Nanobody substitutions against a Zoogloea hemerythrin-like protein

The surface this nanobody covers is a helical face of a hemerythrin-like domain-containing protein from Zoogloea, where hydrophobic side chains lie among serines and acidic residues. All structures and binding effects here come from computer modelling, and none has been measured.

Target: MPRHSATLPSAPAPGRPLRQSCLNMLTGYSRQRLLRLIDSLLTAERPPTRSTLSEMMSEFFEHAIVHFEAEDAWLSEIGYPDASHHSSEHRSLVETFSDVCFLIMESHESPWHAFLDRICIPLYRHLTEEDRKVISFLEARHIA

Starting nanobody: EVQLVESGGGLVQAGGSLRLSCVASGITSIISARAWYRQPPGNERDWVATIVYRRIKYADSVKGRFTVSRDNAKNTLYLQMNSLEPEDTATYYCWDLFNDIWGQGTLVTVSS

Co-folded model of the target and the binder:
């Protein structure tokens, strides 16, 4: 499956100064680690071994959970209006991680394409679209 | 290094109960994908149940009788086996997907 980018961007450059809590969230270790792992997979010329893929999936799952929990708490704290919908997207992504794990345990087929299509691409879209919406909310409300 | 050690097996009469434990060492992640398998004497290894994060699936032959649970503080996966039948006689193994490792197994014998 061809991929769109070689290196994923860090946090978007703000049009105005961001509050320190926003900057911390956008540059958080787990979020950045997820983006770097996705970039590595999207630019790979061949699938990793099954063993390597399993280790990468474990790392993805753990960092996704850490980031989602921190983000859910933060969006609730700042009164983000779509926090409930956003949290339901997180639950859906976690369910998909689990589905892919069940698939790997049940199948002789390589899980590589399922991991890319069902996890990496949707997670990348979520992480980047999340940034845009939160920044727009903060700029519209002038939250410092 | 990563290890899985099963325990809790033994001899039990039909209709009885046992709780198996799978203790993981060297695994520090709070996220796990683990499974219980069993190998009846002279037969191939059969899937029993799988836990991935907060979701659990069971083989039809054990559904309703077996329950998987987890104690994260002890890094231990449990298999509670109720209403045991002679057909449940097997060596039970714990498997970790992410590390691709098996324990040594614990023998369960169900007598009639």
């Amino acid at each position: 499956m061809p991929r769109h980018s070689a290196t994923l961007p860090s946090a978007p450059a703000p049009g105005r100064p961001l509050r320190q809590s926003c900057l911390n969230m956008l540059t958080g270790y787990s979020r950045q680690r997820l983006l770097r792992l996705i970039d590595s997979l999207l630019t790979a010329e061949r699938p990793p071994t099954r063993s390597t893929l399993s280790e990468m999936m474990s790392e993805f799952f753990e960092h996704a959970i850490v980031h989602f929990e921190a983000e859910d708490a933060w969006l609730s704290e700042i009164g983000y209006p779509d926090a409930s919908h956003h949290s339901s997207e997180h639950r859906s992504l976690v369910e998909t991680f689990s589905d892919v794990c069940f698939l790997i345990m049940e199948s002789h087929e390589s899980p590589w394409h399922a991991f890319l299509d069902r996890i990496c691409i949707p997670l990348y879209r979520h992480l980047t679209e999340e940034d845009r919406k939160v920044i727009s909310f903060l700029e519209a409300r002038h939250i410092a | 290094e990563v290890q899985l050690v099963e325990s809790g097996g033994g001899l039990v009469q039909a209709g009885g109960s046992l709780r198996l434990s799978c203790v993981a060492s060297g695994i520090t992640s709070i996220i796990s994908a683990r499974a219980w398998y069993r190998q009846p004497p002279g037969n191939e290894r059969d899937w029993v149940a799988t836990i991935v994060y907060r979701r659990i699936k069971y083989a039809d032959s054990v559904k309703g009788r077996f329950t998987v649970s987890r104690d994260n503080a002890k890094n231990t996966l449990y298999l509670q086996m109720n209403s045991l039948e002679p057909e449940d006689t097997a060596t039970y193994y714990c498997w970790d997907l992410f590390n691709d490792i098996w324990g040594q197994g614990t023998l369960v014998t169900v007598s009639s």

Numbering runs sequentially along each chain, with no antibody scheme. Each step modifies the reference, meaning the best design so far. Initially, the binder's CDR1 touches target Phe61 and Ile65, CDR2 centres on target Phe102, and CDR3 reaches target Met57, Cys101 and Met105.

Step 1. T50V with K57M, placed in the reference, shifts predicted binding unfavorably. Both CDR2 positions still lie against target Phe102, and binder Val50 meets target Met105 as the threonine did. The pair removes a hydroxyl and a positive charge, but the unchanged contacts leave the decline unexplained.

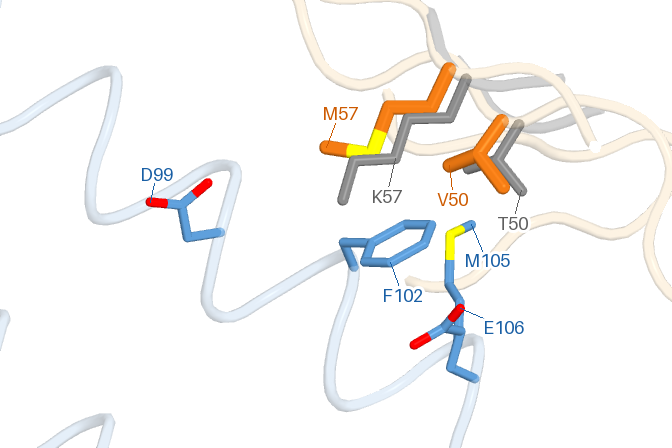
T50V and K57M near target Phe102 and Met105, with old side chains gray, new ones orange and target residues blue. In every panel, a dashed line is a polar contact in that particular model; only those that persist from model to model count as bonds in the text.

Step 2. R34G, Y53L and F98N together have an unfavorable predicted effect. In the reference, binder Arg34 grazes target Met105, Tyr53 covers target Phe61, Ile65 and Val94, and Phe98 rests on target Met57, Ser58 and Cys101. The variant has no reliable docked position, perhaps because two aromatic rings leave largely nonpolar sites at once.

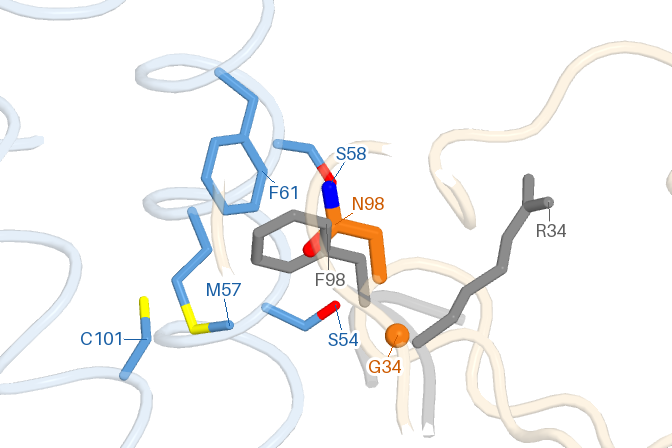
F98N and R34G, with target Met57, Ser58 and Cys101.

Step 3. For I31K with Y53H, we'd expect binding on par with the reference. CDR1 position 31 trades target Phe61 and Ile65 for contact with Glu62, while binder His53 keeps Phe61 and Ile65 but loses Val94. A smaller ring seems tolerable in this pairing, though the variant is not carried forward.

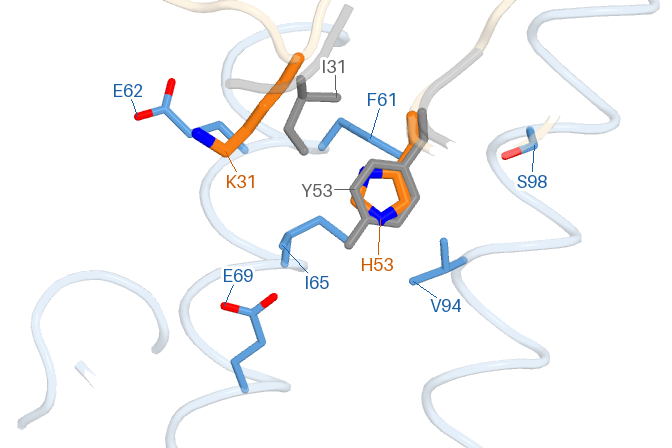
Y53H and I31K beside target Phe61, Glu62 and Ile65.

Step 4. With S29R, W95R and L97I, the modelled interaction is likely worse than the reference's. Binder Ser29 originally just brushes target Glu62. In CDR3, Trp95 meets target Met105, and Leu97 meets Cys101, Ile104 and Met105. No convincing complex emerges, and a charge replacing tryptophan beside methionine is one plausible cause.

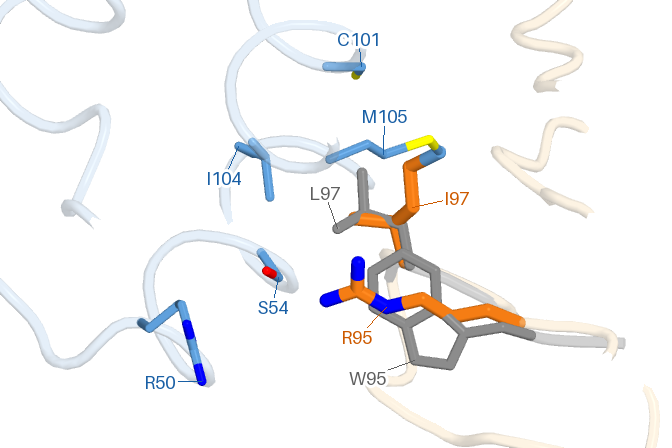
L97I and W95R near target Cys101, Ile104 and Met105.

Step 5. The R55N, K57L variant is set against the reference, and its predicted binding is inferior. Binder Arg55 normally forms a salt bridge with target Asp99, hydrogen-bonds to the Glu95 backbone and leans on Ser98 and Phe102, the last shared with binder Lys57. The new placement is uncertain, but losing both positive charges probably suits this acidic stretch poorly.

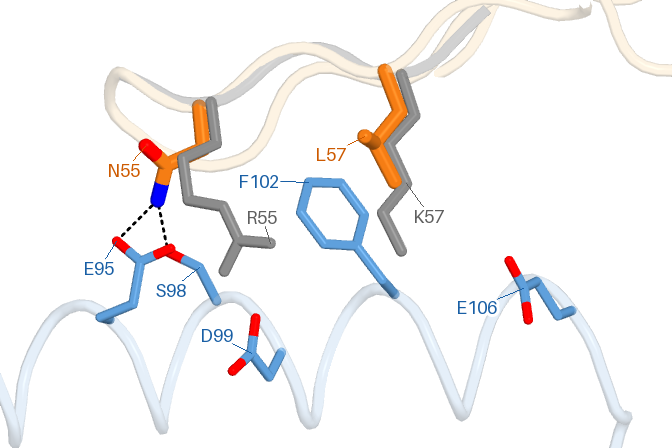
R55N and K57L with target Glu95, Asp99 and Phe102.

Step 6. With R34L, Y53E and R55P, affinity will probably decrease. The model cannot settle on a bound arrangement. Glutamate puts a charge where binder Tyr53 covered hydrophobic target residues, and proline cannot reproduce Arg55's salt bridge. Either could matter, as could changing binder Arg34 at the edge of target Met105.

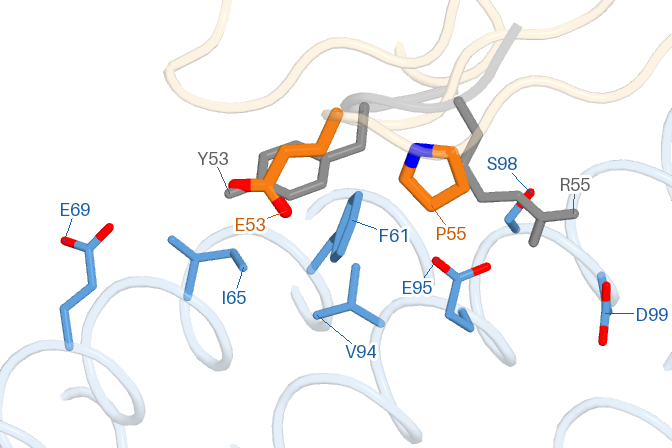
R55P and Y53E near target Phe61, Ile65 and Asp99.

Step 7. Adding A35V and F98I shifts predicted binding sharply downward, leaving no trustworthy pose. Binder Ala35 only skims target Met105, whereas Phe98 spans target Met57, Ser58 and Cys101. Isoleucine is hydrophobic too, so the flat ring's shape may matter, although added bulk at 35 could also be responsible.

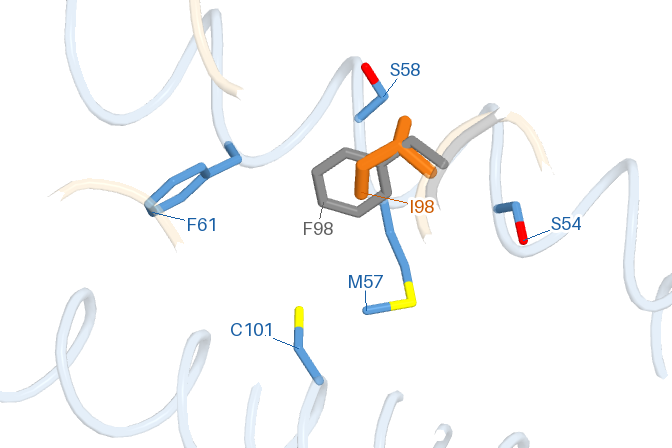
F98I beside target Met57, Ser58 and Cys101.

Step 8. The predicted effect of V52M plus R55N is strongly unfavorable. Binder Val52 sits against target Ser98, Cys101 and Phe102, and the variant's docking is unresolved. A longer methionine might crowd that site, while asparagine again removes the charge that pairs with target Asp99.

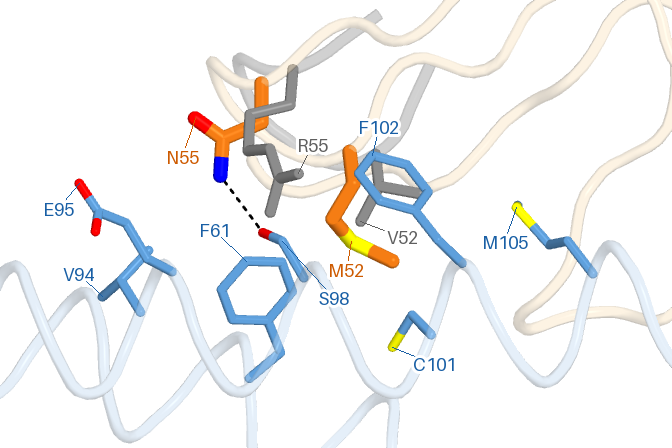
V52M and R55N with target Ser98, Cys101 and Phe102.

Step 9. For I30R with V52I, we'd expect stronger binding, and this becomes the reference. Binder Ile30 had no lasting contact, but Arg30 reaches from CDR1 to form a salt bridge with target Glu69. Binder Ile52 retains valine's partners and adds target Phe61. Both charge pairing and fuller packing could contribute.

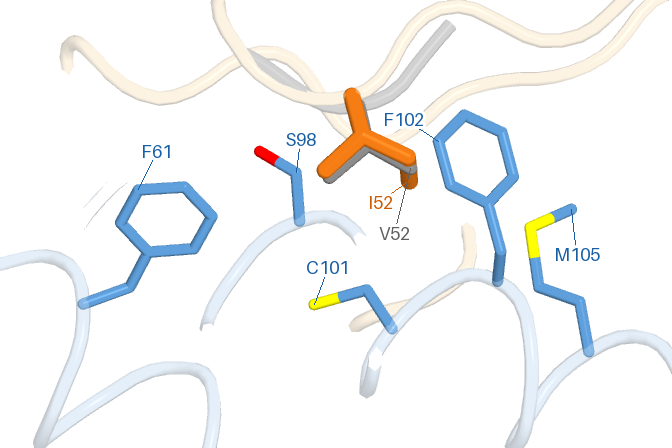
V52I among target Phe61, Ser98, Cys101 and Phe102.

Step 10. L97Y with F98R gives a modelled interaction likely worse than the new reference's. Binder Leu97 now has a backbone hydrogen bond to target Ser54 and touches Cys101 and Met105; tyrosine keeps Met105 and a bond to Ser54 but loses Cys101. Binder Arg98 abandons phenylalanine's site for a salt bridge with target Glu62, and binder Ile31 picks up target Ser58. These gains apparently fail to repay the lost packing.

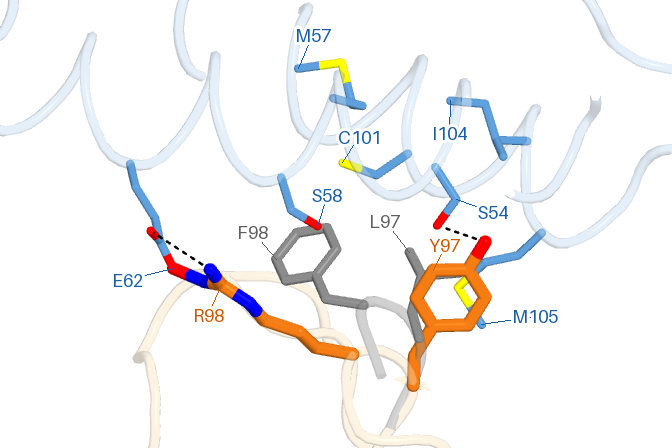
L97Y and F98R with target Ser54, Glu62 and Cys101.

Step 11. Compared with the reference, S29Y with Y53F is far inferior in predicted binding. Binder Ser29 now hydrogen-bonds to target Glu62, and a bulky tyrosine may not fit there. Position 53 loses only a hydroxyl, but without a credible complex neither substitution can be cleared.

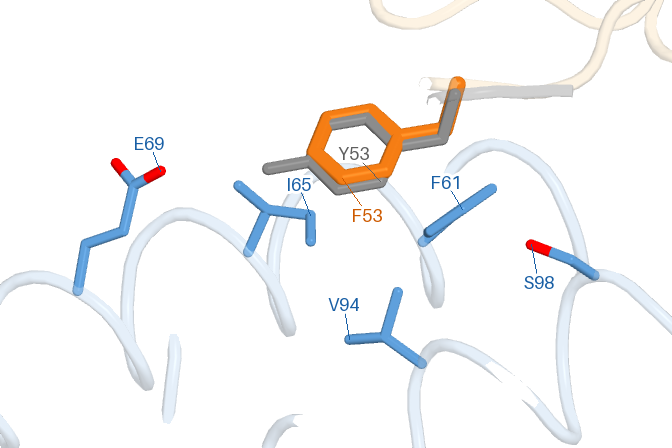
Y53F near target Phe61, Ile65 and Val94.

Step 12. With I31M, I52L and Y53F, affinity will probably fall steeply. All three original side chains touch target Phe61, and the variant cannot be placed with confidence. These substitutions look conservative, so the outcome suggests that shape around Phe61 matters beyond hydrophobicity. Y53F recurs here, though again in company.

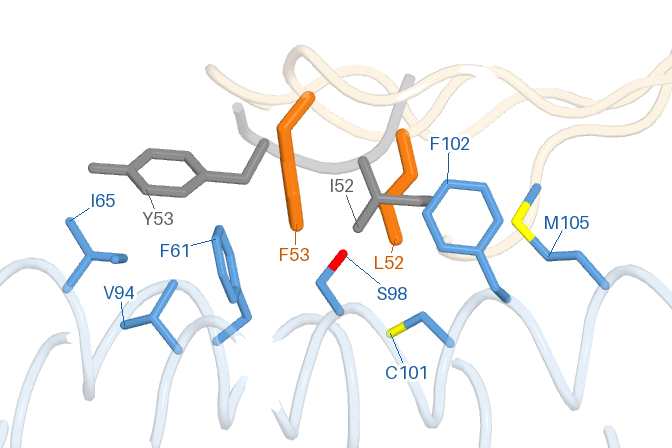
I52L and Y53F around target Phe61 and Phe102.

Step 13. Introducing S29T and F98Y moves predicted binding unfavorably. Binder Thr29 preserves the hydrogen bond to target Glu62, but Tyr98 keeps only target Ser58, losing Met57 and Cys101. That points toward position 98, where a hydroxyl may prevent the ring from seating.

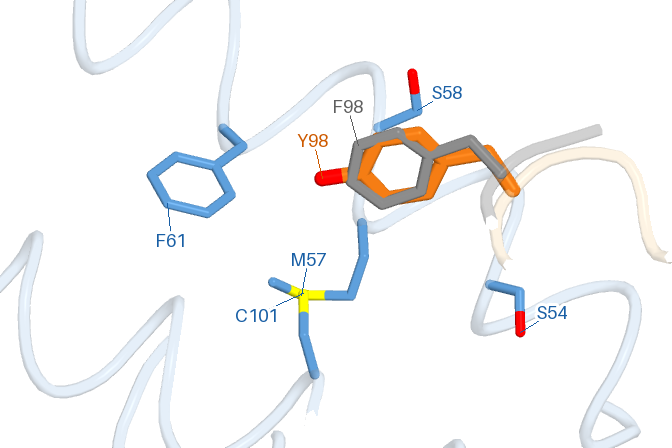
F98Y beside target Met57, Ser58 and Cys101.

Step 14. The predicted effect of I31V plus L97F is favorable, and both are carried forward. Binder Val31 holds target Phe61 but releases Ile65, while Arg30 gains a backbone hydrogen bond to target Glu62. Binder Phe97 lacks leucine's backbone bond to target Ser54, yet spreads across Ser54, Cys101, Ile104 and Met105. Broader nonpolar coverage is a reasonable explanation, though the ring is not tested alone.

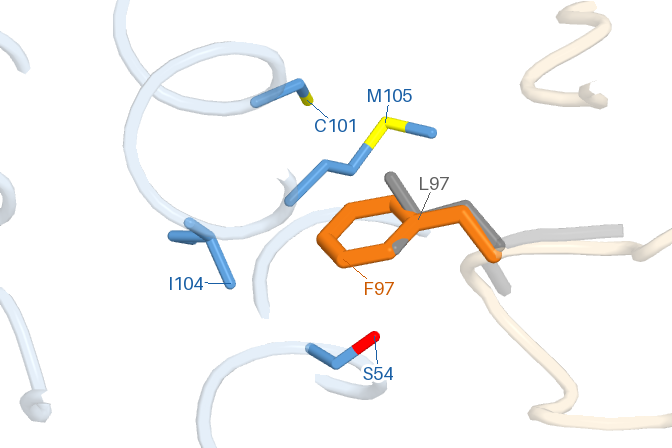
L97F with target Ser54, Cys101, Ile104 and Met105.

Step 15. For V31I, I52V and N99R, we'd expect stronger binding, making this the reference. Two are reversions: binder Ile31 adds target Glu62 to Phe61, and Val52 gives up target Met105, which Ile52 had come to touch. Binder Ala33 now meets Met105, Phe97 exchanges target Cys101 for Met57, and the Phe98 backbone bonds to target Ser54, while Arg30's backbone bond disappears. Like the asparagine before it, binder Arg99 has no persistent partner, so any contribution is presumably indirect.

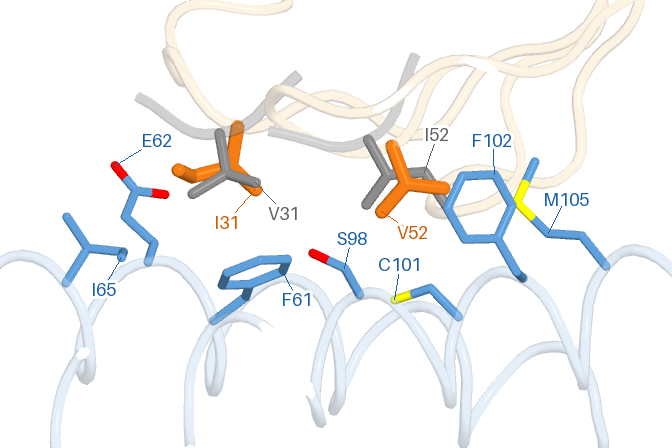
I52V and V31I near target Phe61, Glu62 and Phe102.

Step 16. With R30Y and F98Q, the modelled interaction is likely much worse than the reference's. Binder Tyr30 loses the salt bridge to target Glu69 and finds no stable substitute. Binder Gln98 retains only target Ser58, dropping Met57, Cys101 and the Ser54 backbone bond. Binder Val52 gains target Phe61 and Phe97 regains Cys101, which seemingly cannot offset those losses.

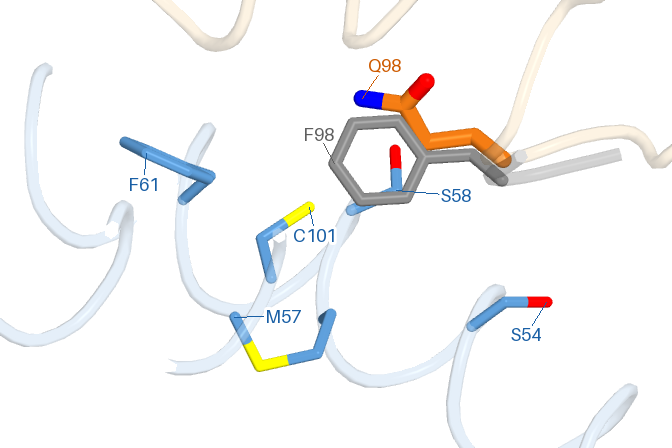
F98Q with target Ser54, Met57, Ser58 and Cys101.

The best design overall comes from step 15. It differs from the start by I30R, L97F and N99R, has a confidently modelled interface, and is predicted to bind far better.

Final nanobody: EVQLVESGGGLVQAGGSLRLSCVASGITSRISARAWYRQPPGNERDWVATIVYRRIKYADSVKGRFTVSRDNAKNTLYLQMNSLEPEDTATYYCWDFFRDIWGQGTLVTVSS

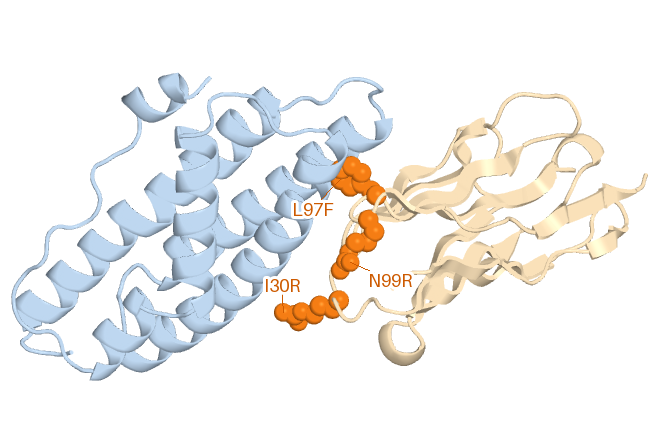
The final complex, with the target pale blue, the binder pale orange and side chains that differ from the start as orange spheres.

For this target, the predictions favor a nonpolar centre with positive charges at its acidic edges. In CDR3, that means phenylalanines at binder 97 and 98 covering target Met57, Cys101, Ile104 and Met105, with Trp95 alongside. In CDR2, they favor valine or isoleucine at 52 and Thr50 against target Phe102, and Tyr53 over target Phe61, Ile65 and Val94, with binder Ile31 also touching Phe61. Around the rim, binder Arg30 pairs with target Glu69, Arg55 with Glu95 and Asp99, and Lys57 with Glu106, while the small Ser29 hydrogen-bonds to Glu62.

The predictions argue against replacing binder Phe98, even with tyrosine, removing the charges at 30, 55 or 57, or using leucine or methionine at 52. Y53F also appears only in much poorer designs. Every step combines substitutions, so these preferences remain inferences about individual positions.